# Side-chain recognition of an SCP2 domain by a minibinder

The target was an SCP2 domain-containing protein from Alicyclobacillaceae.

Target sequence: METIDARTIFAGMKTQFDPSAAKGVNAKIVYELSGHDASSWTLSVQDGALDVCEGRDDGRVQAIVRMSSDDFVKVAMGKANPMTLFMTGKLKIEGDPFLAQKFQSFFKKPDNI

Starting binder sequence: MSESEEEKERKRKLKKELMDWVNETFEELRRALESGASEEAVYYYLIKLLIAATVAFRIIEELD

The predicted pose of the binder on its target:
Amino acid sequence: METIDARTIFAGMKTQFDPSAAKGVNAKIVYELSGHDASSWTLSVQDGALDVCEGRDDGRVQAIVRMSSDDFVKVAMGKANPMTLFMTGKLKIEGDPFLAQKFQSFFKKPDNI
Amino acid sequence: MSESEEEKERKRKLKKELMDWVNETFEELRRALESGASEEAVYYYLIKLLIAATVAFRIIEELD
């Protein structure tokens, strides 16, 4: 895996997704990456298909993850634990309040994700 | 109304399970990278981690 920038990482995600893990899932997650190479990415999981697009989709999103691009790359390289980033405020999650409840229900059912 | 002791214990257990889930998925990614696993395996664990962190952190915020 090339580890130079976030764009390369998101491109790899598009080709490596296992559709069987997302059957029956419909979710959009936006990554807002800050810093020198600021960028936005939308991960759309729809009926077992993953789409990764640069930018924010104008549709409804379930969660927005905010972190620096450098920290995102460190996570992808196994060099920063996202738990640490979350606890220190370097990784922030926003979302529709109803979305948080839907995610809880989703993971309390059989482990299909 | 005061939260029951059972409900407080349930929330503590769930929060710990979610934190453990994120930490375990991060370790899976880290081990794949250290061992020189295939690009496919690394991306599999990365996607798994990103989903786990997003869901777990959102739920943890709701528990607090």

All structures and effects on binding were computed predictions, and none was measured.

1. L50I+I59T altered the binder's second helix, where Leu50 rested against target Met13, Tyr31 and Phe72, and Ile59 grazed Ala100, Phe103 and Gln104. Carrying both, the binder was predicted to attach about as firmly as the starting design, which remained the running best. Ile50 kept the same partners, suggesting that this hydrophobic site accepted either isomer.

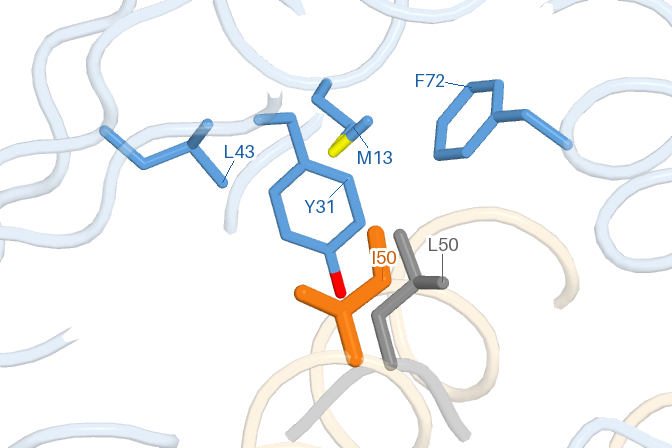
L50I beside target Met13, Tyr31 and Phe72, with the old side chain gray, the new one orange and target residues blue. Only one of the repeated predictions is pictured each time, with dashes for its possible hydrogen bonds; the description keeps to bonds found in a majority of the models.

2. R30S+E61D shortened Arg30, in the first helix near target Gly78, and Glu61, in the second against target Phe86. The pair had a roughly neutral influence on predicted binding. Both contacts persisted, so neither seemed to require a long side chain.

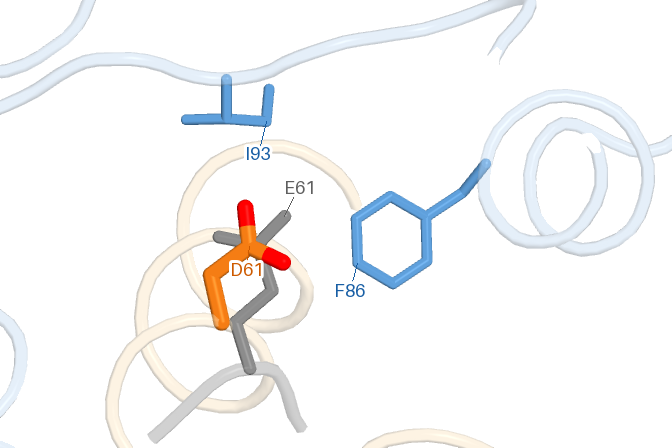
E61D with target Phe86 and Ile93.

3. F57Y+I60M changed Phe57, set among target Pro82, Met83, Phe86, Leu91 and Ile93, and Ile60, at the edge of Phe86. The binder ended up binding far worse in the model. It shifted position, and Tyr57 retained only Phe86 and Ile93, although Met60 engaged Met83 and Phe86. An added hydroxyl may have fitted poorly in these nonpolar surroundings.

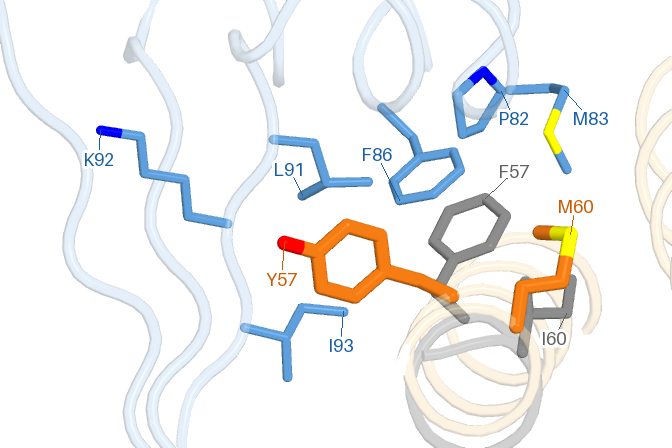
F57Y+I60M with target Pro82, Met83, Phe86, Leu91 and Ile93.

4. L33F+E39D replaced Leu33, which lay on target Met77, and Glu39, which had no stable partner. Compared with the running best, the variant was predicted to roughly preserve affinity. Phe33 spread onto target Ala76 and Gly78, and Asp39 brushed Gln16, but this extra coverage apparently added little.

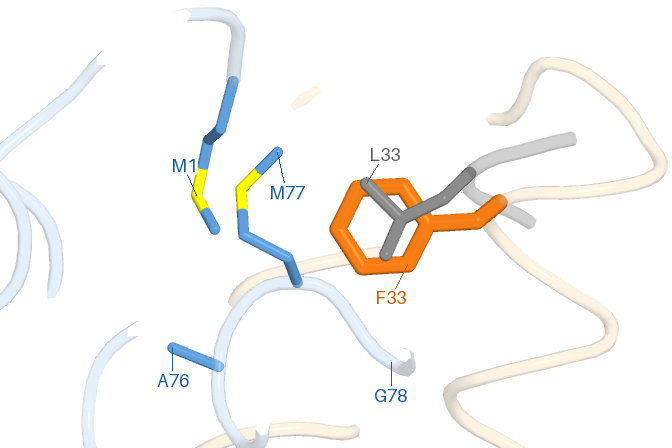
L33F with target Ala76, Met77 and Gly78.

5. N23H+E39V exchanged Asn23, hydrogen-bonded to target Asn81, and the unengaged Glu39. The modelled effect was a probable wash. His23 found no lasting partner, while Val39 met target Gln16. The lost bond was perhaps dispensable, or offset by a new one from binder Tyr43 to the backbone of target Ile9.

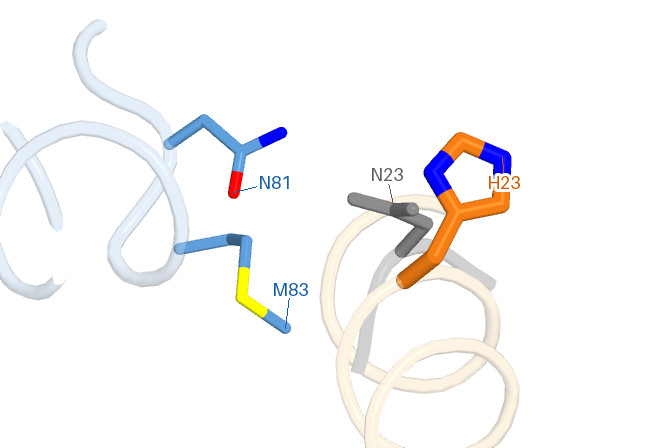
N23H with target Asn81 and Met83.

6. T54I+F57I altered Thr54, against target strand residues Ile29 and Ile93, and Phe57, among Pro82, Met83, Phe86, Leu91 and Ile93. In sum, the prediction was an improvement, and this variant became the running best. Ile54 additionally reached target Val65, while Ile57 kept Met83, Phe86 and Ile93. Replacing a hydroxyl with hydrocarbon and a ring with a compact branch plausibly suited this greasy surface, though neither mutation was tested alone.

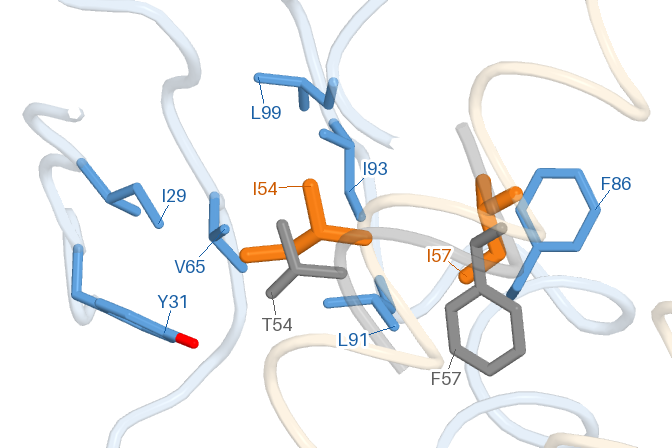
T54I+F57I with target Ile29, Val65, Phe86 and Ile93.

7. I47E+L49F replaced Ile47, against target Met13 and Phe17, and Leu49, against Pro82. With these mutations, the binder was expected to attach far less firmly, and the running best stood. No reliable arrangement of the complex emerged, so contacts could not explain the loss. An unpaired carboxylate or a crowded ring was a possible cause.

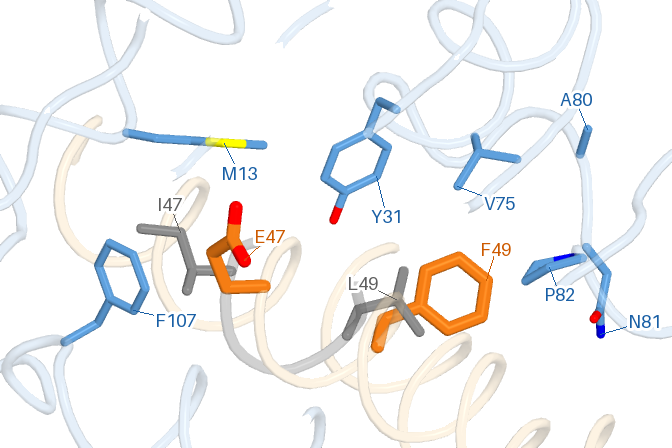
I47E+L49F with target Met13, Pro82 and Phe107.

8. L33W+L46K changed Leu33, on target Met77, and Leu46, on Ala76. Together they disfavored predicted binding. Trp33 added a hydrogen bond to the Ala76 backbone and Lys46 still touched that residue, but binder Tyr43 lost target Met13. The cost of bringing a charge into a nonpolar contact may have outweighed the new bond.

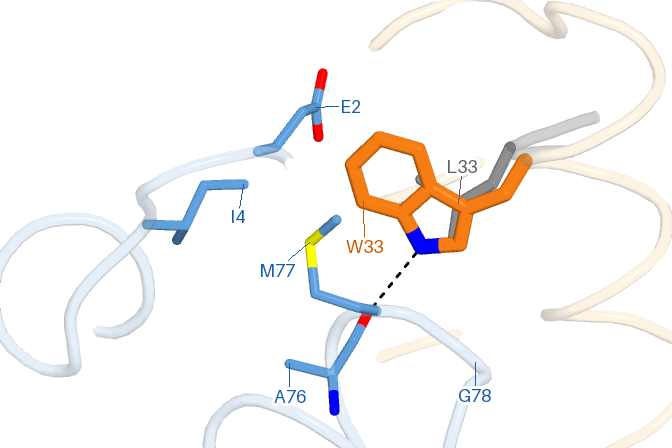
L33W with target Ala76, Met77 and Gly78.

9. I47W+I59V enlarged Ile47, beside target Met13 and Phe17, and trimmed Ile59, which skimmed Ala100. Here the binder was predicted to bind about as well as before. Trp47 extended to the target's Leu43 and Leu50, while Val59 lost steady contact. The site evidently had room for a large ring, without clear benefit.

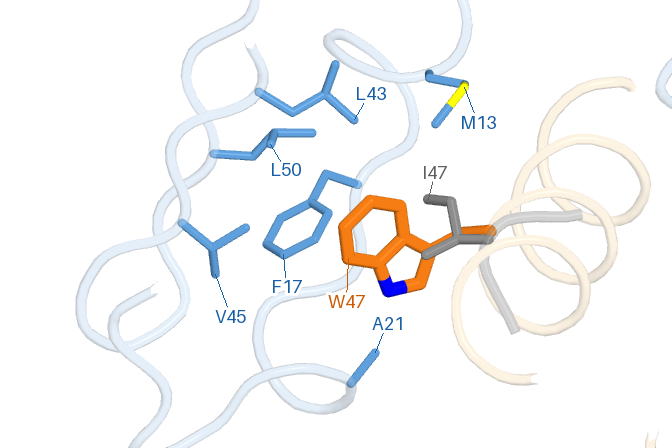
I47W with target Met13, Phe17, Leu43 and Leu50.

10. R30T+I47F substituted Arg30, now resting on target Gly78, and Ile47, on Met13 and Phe17. Relative to the running best, computed affinity was essentially preserved. Thr30 kept Gly78, and Phe47 traded Met13 for target Val45 and Phe106. Again, greater hydrophobic bulk at binder position 47 seemed merely tolerated.

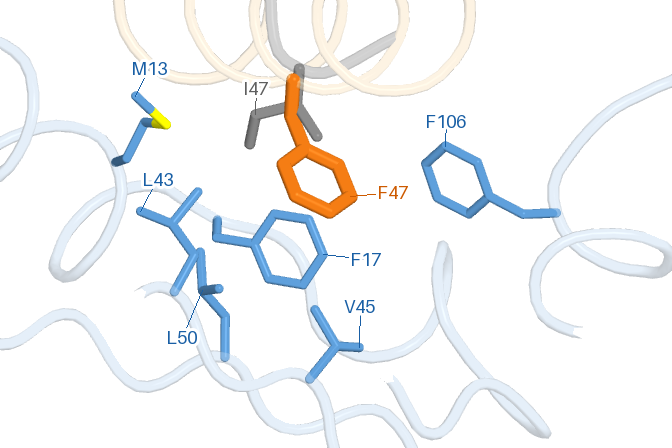
I47F with target Met13, Phe17, Val45 and Phe106.

11. F26I+L29I altered the first helix, where Phe26 covered target loop residues Gly78, Ala80 and Asn81, and Leu29 lightly touched Val75, Ala76 and Gly78. The model indicated a probable impairment, and a large one. It gave no trustworthy bound structure, leaving the cause open, but isoleucine may have been a poor substitute for a flat ring against the loop.

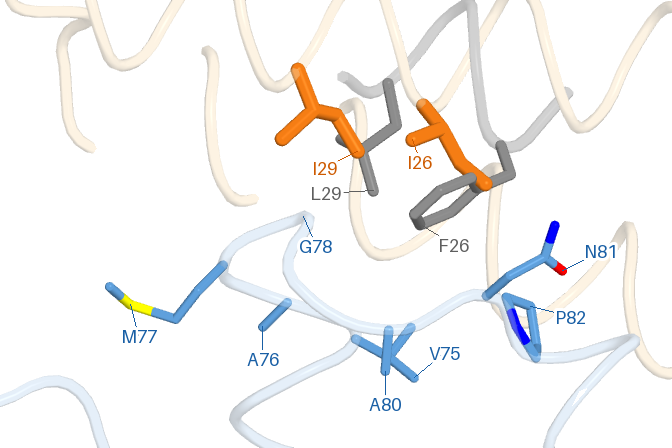
F26I+L29I with target Val75, Ala76, Gly78, Ala80 and Asn81.

12. F26H+E40Q changed the same Phe26, along with Glu40, which had a backbone hydrogen bond with target Gln16. Overall, the computed change was about neutral. His26 retained Gly78, Ala80 and Asn81, while Gln40 only brushed Gln16. Ring shape therefore seemed more important than strong hydrophobicity at position 26.

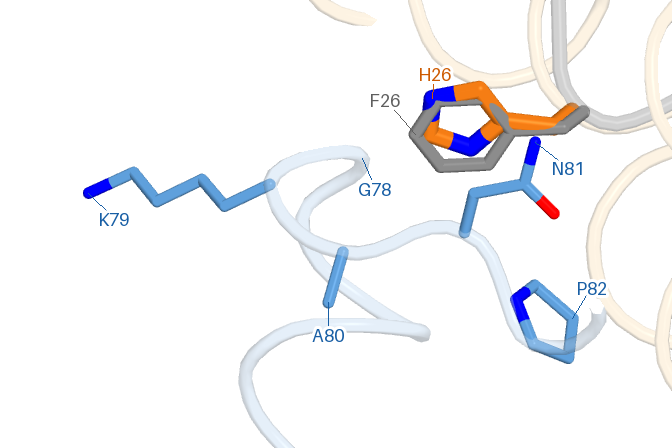
F26H with target Gly78, Ala80 and Asn81.

13. Y43S+I57L replaced Tyr43, spread over target Ile9, Gly12, Met13 and Gln16, and Ile57, against Met83, Phe86 and Ile93. So modified, the binder was predicted to attach less firmly. Leu57 kept those partners, whereas Ser43 made only glancing contacts. Losing the broad aromatic face was the likelier cause, although binder Ile60 also left target Met83.

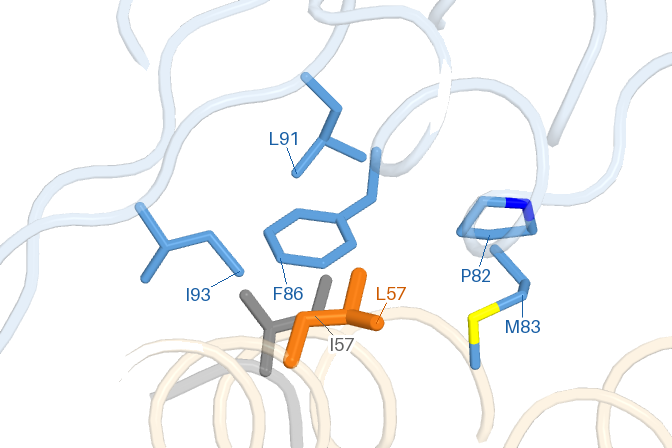
I57L with target Met83, Phe86 and Ile93.

14. L14H+L49I exchanged Leu14, loosely touching target Asn112 and Ile113, and Leu49, on Pro82. Their influence on modelled binding was close to neutral. His14 had no steady contact and Ile49 only skimmed Val75 and Pro82, suggesting that neither original contact was critical.

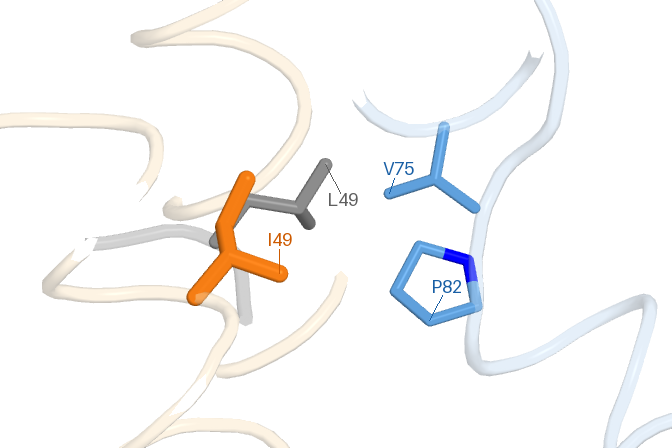
L49I with target Val75 and Pro82.

15. L29I+L46F modified Leu29, near target Val75, Ala76 and Gly78, and Leu46, on Ala76. The binder ended up with weaker predicted binding. Ile29 settled on Ala76, and Phe46 added target Ile9, Met13, Phe72 and Val75, but binder Tyr43 lost Ile9 and Met13. The new ring may have gained its partners at its neighbor's expense.

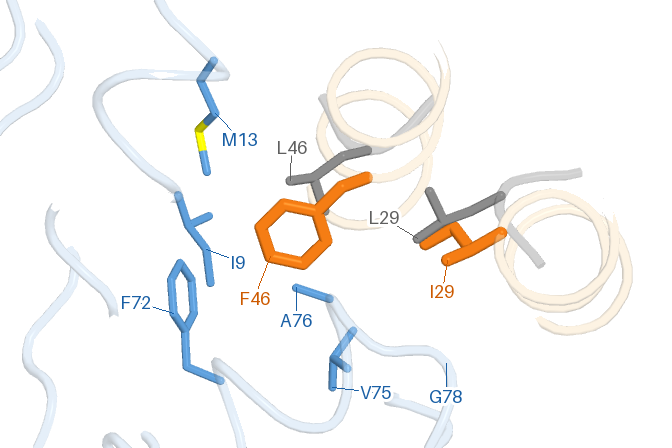
L29I+L46F with target Ile9, Met13, Phe72, Val75 and Ala76.

16. F26Y+I47K placed polar groups where Phe26 met target Gly78, Ala80 and Asn81, and Ile47 met Met13 and Phe17. Against the running best, the pair was predicted to enhance affinity, and it was carried forward. Tyr26 kept its partners and hydrogen-bonded to the Gly78 backbone. Lys47 lay along target Met13 and Phe107, bonding to the Met13 and Thr15 backbones and the Thr15 side chain. Both apparently combined nonpolar contact with a well-placed donor, though their contributions were not separated.

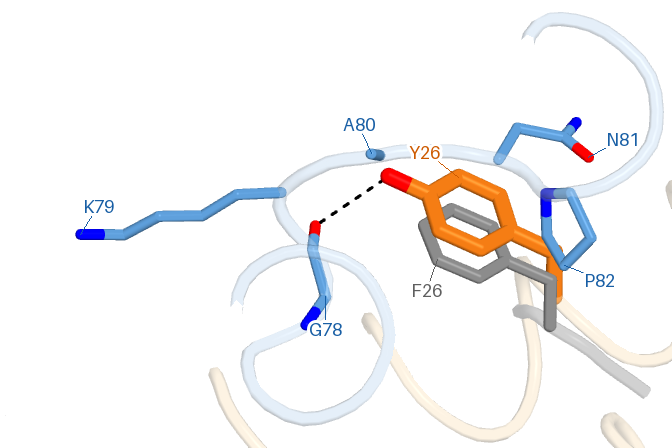
F26Y with target Gly78, Ala80 and Asn81.

17. Y45W+R58Y replaced Tyr45, on target Ile113, and Arg58, which ran along Ile93, Glu94 and Pro97 and hydrogen-bonded to the Gly95 backbone. The computed result was a probable large impairment. Trp45 had no stable partner, Tyr58 kept only Pro97, and binder Tyr44 lost target Lys108, Lys109 and Pro110. Weakening two separate anchors probably explained the severity.

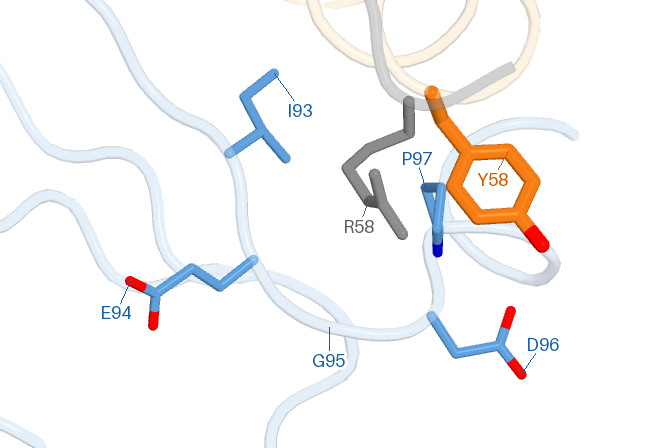
R58Y with target Ile93, Glu94, Gly95 and Pro97.

18. Y26F+L29F removed the hydroxyl bonded to target Gly78 and enlarged Leu29, which grazed Val75, Ala76 and Gly78. In summary, the model predicted a setback. Phe29 rested on Ala76 and Gly78, but the Gly78 hydrogen bond vanished, as did that from binder Lys47 to the target Thr15 backbone. This was consistent with a useful hydroxyl at position 26, although Phe29 might also have been responsible.

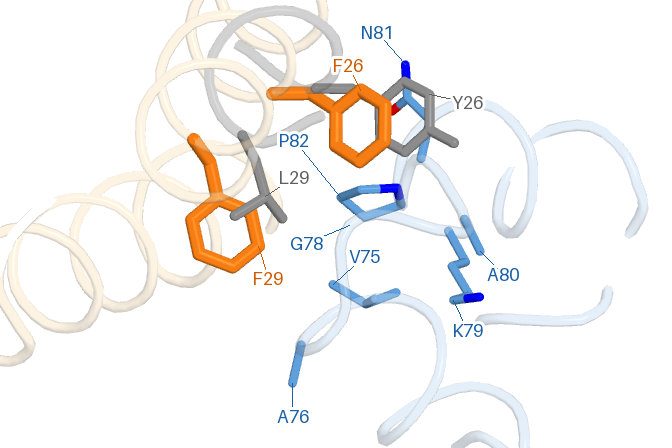
Y26F+L29F with target Ala76, Gly78, Ala80 and Asn81.

19. Y44V+I54L changed Tyr44, against target Lys108, Lys109, Pro110 and Ile113, and Ile54, against Ile29, Val65 and Ile93. Bearing both, the binder was expected to attach less firmly. It shifted, Val44 lost contact, Leu54 traded Val65 for target Leu99 and Phe103, and binder Lys47 lost its bonds to target Thr15. Either the missing ring or the altered branching could have unsettled the fit.

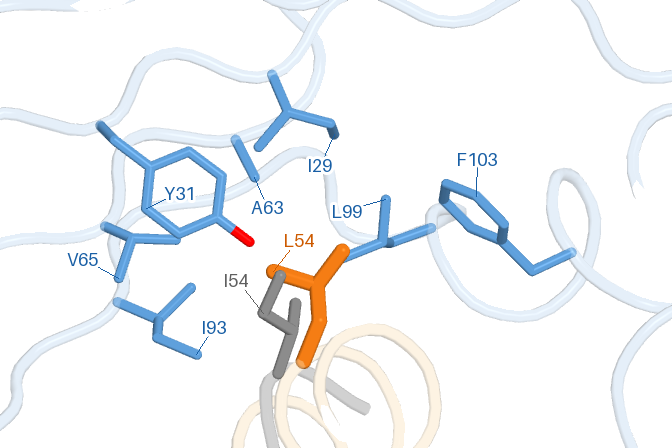
I54L with target Ile29, Val65, Ile93, Leu99 and Phe103.

The best design overall was variant 16, carrying F26Y+I47K+T54I+F57I. It had a confidently modelled interface and was predicted to bind better than the start.

Final binder sequence: MSESEEEKERKRKLKKELMDWVNETYEELRRALESGASEEAVYYYLKKLLIAAIVAIRIIEELD

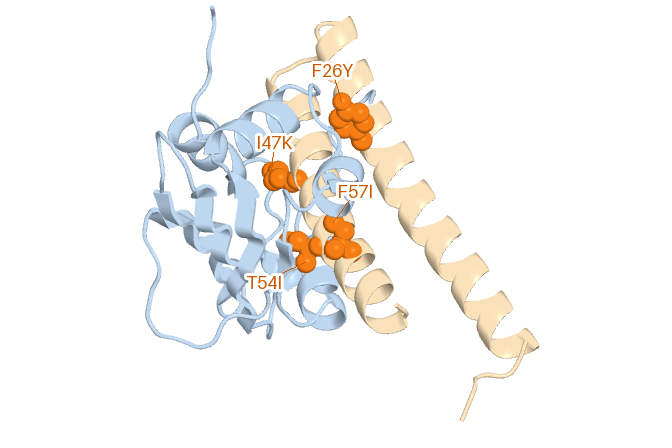
The final complex, with the target pale blue, the binder pale orange and side chains that differ from the start as orange spheres.

The predictions favored a hydrophobic center along the binder's second helix: leucine or isoleucine at position 50 against target Met13 and Phe72, and isoleucines at 54 and 57 against the patch formed by Ile29, Val65, Phe86 and Ile93. Around it, they favored side chains that both cover surface and donate hydrogen bonds to the target's backbone: Tyr26 to Gly78, Tyr43 to Thr8, Lys47 to Met13 and Thr15, and Arg58 to Gly95. Binder Tyr44 and Tyr45 covered the target's C-terminal segment, while binder positions 14, 23, 30, 39, 59 and 61 tolerated the substitutions tried.

Because mutations came in pairs, the cautions were inferences. The predictions argued against losing the rings at binder positions 26, 43 and 44, replacing Leu29 or Leu46, or introducing glutamate at 47, phenylalanine at 49, tryptophan at 45, or tyrosine at 57 or 58. Larger side chains that simply touched more of the target brought no predicted gain.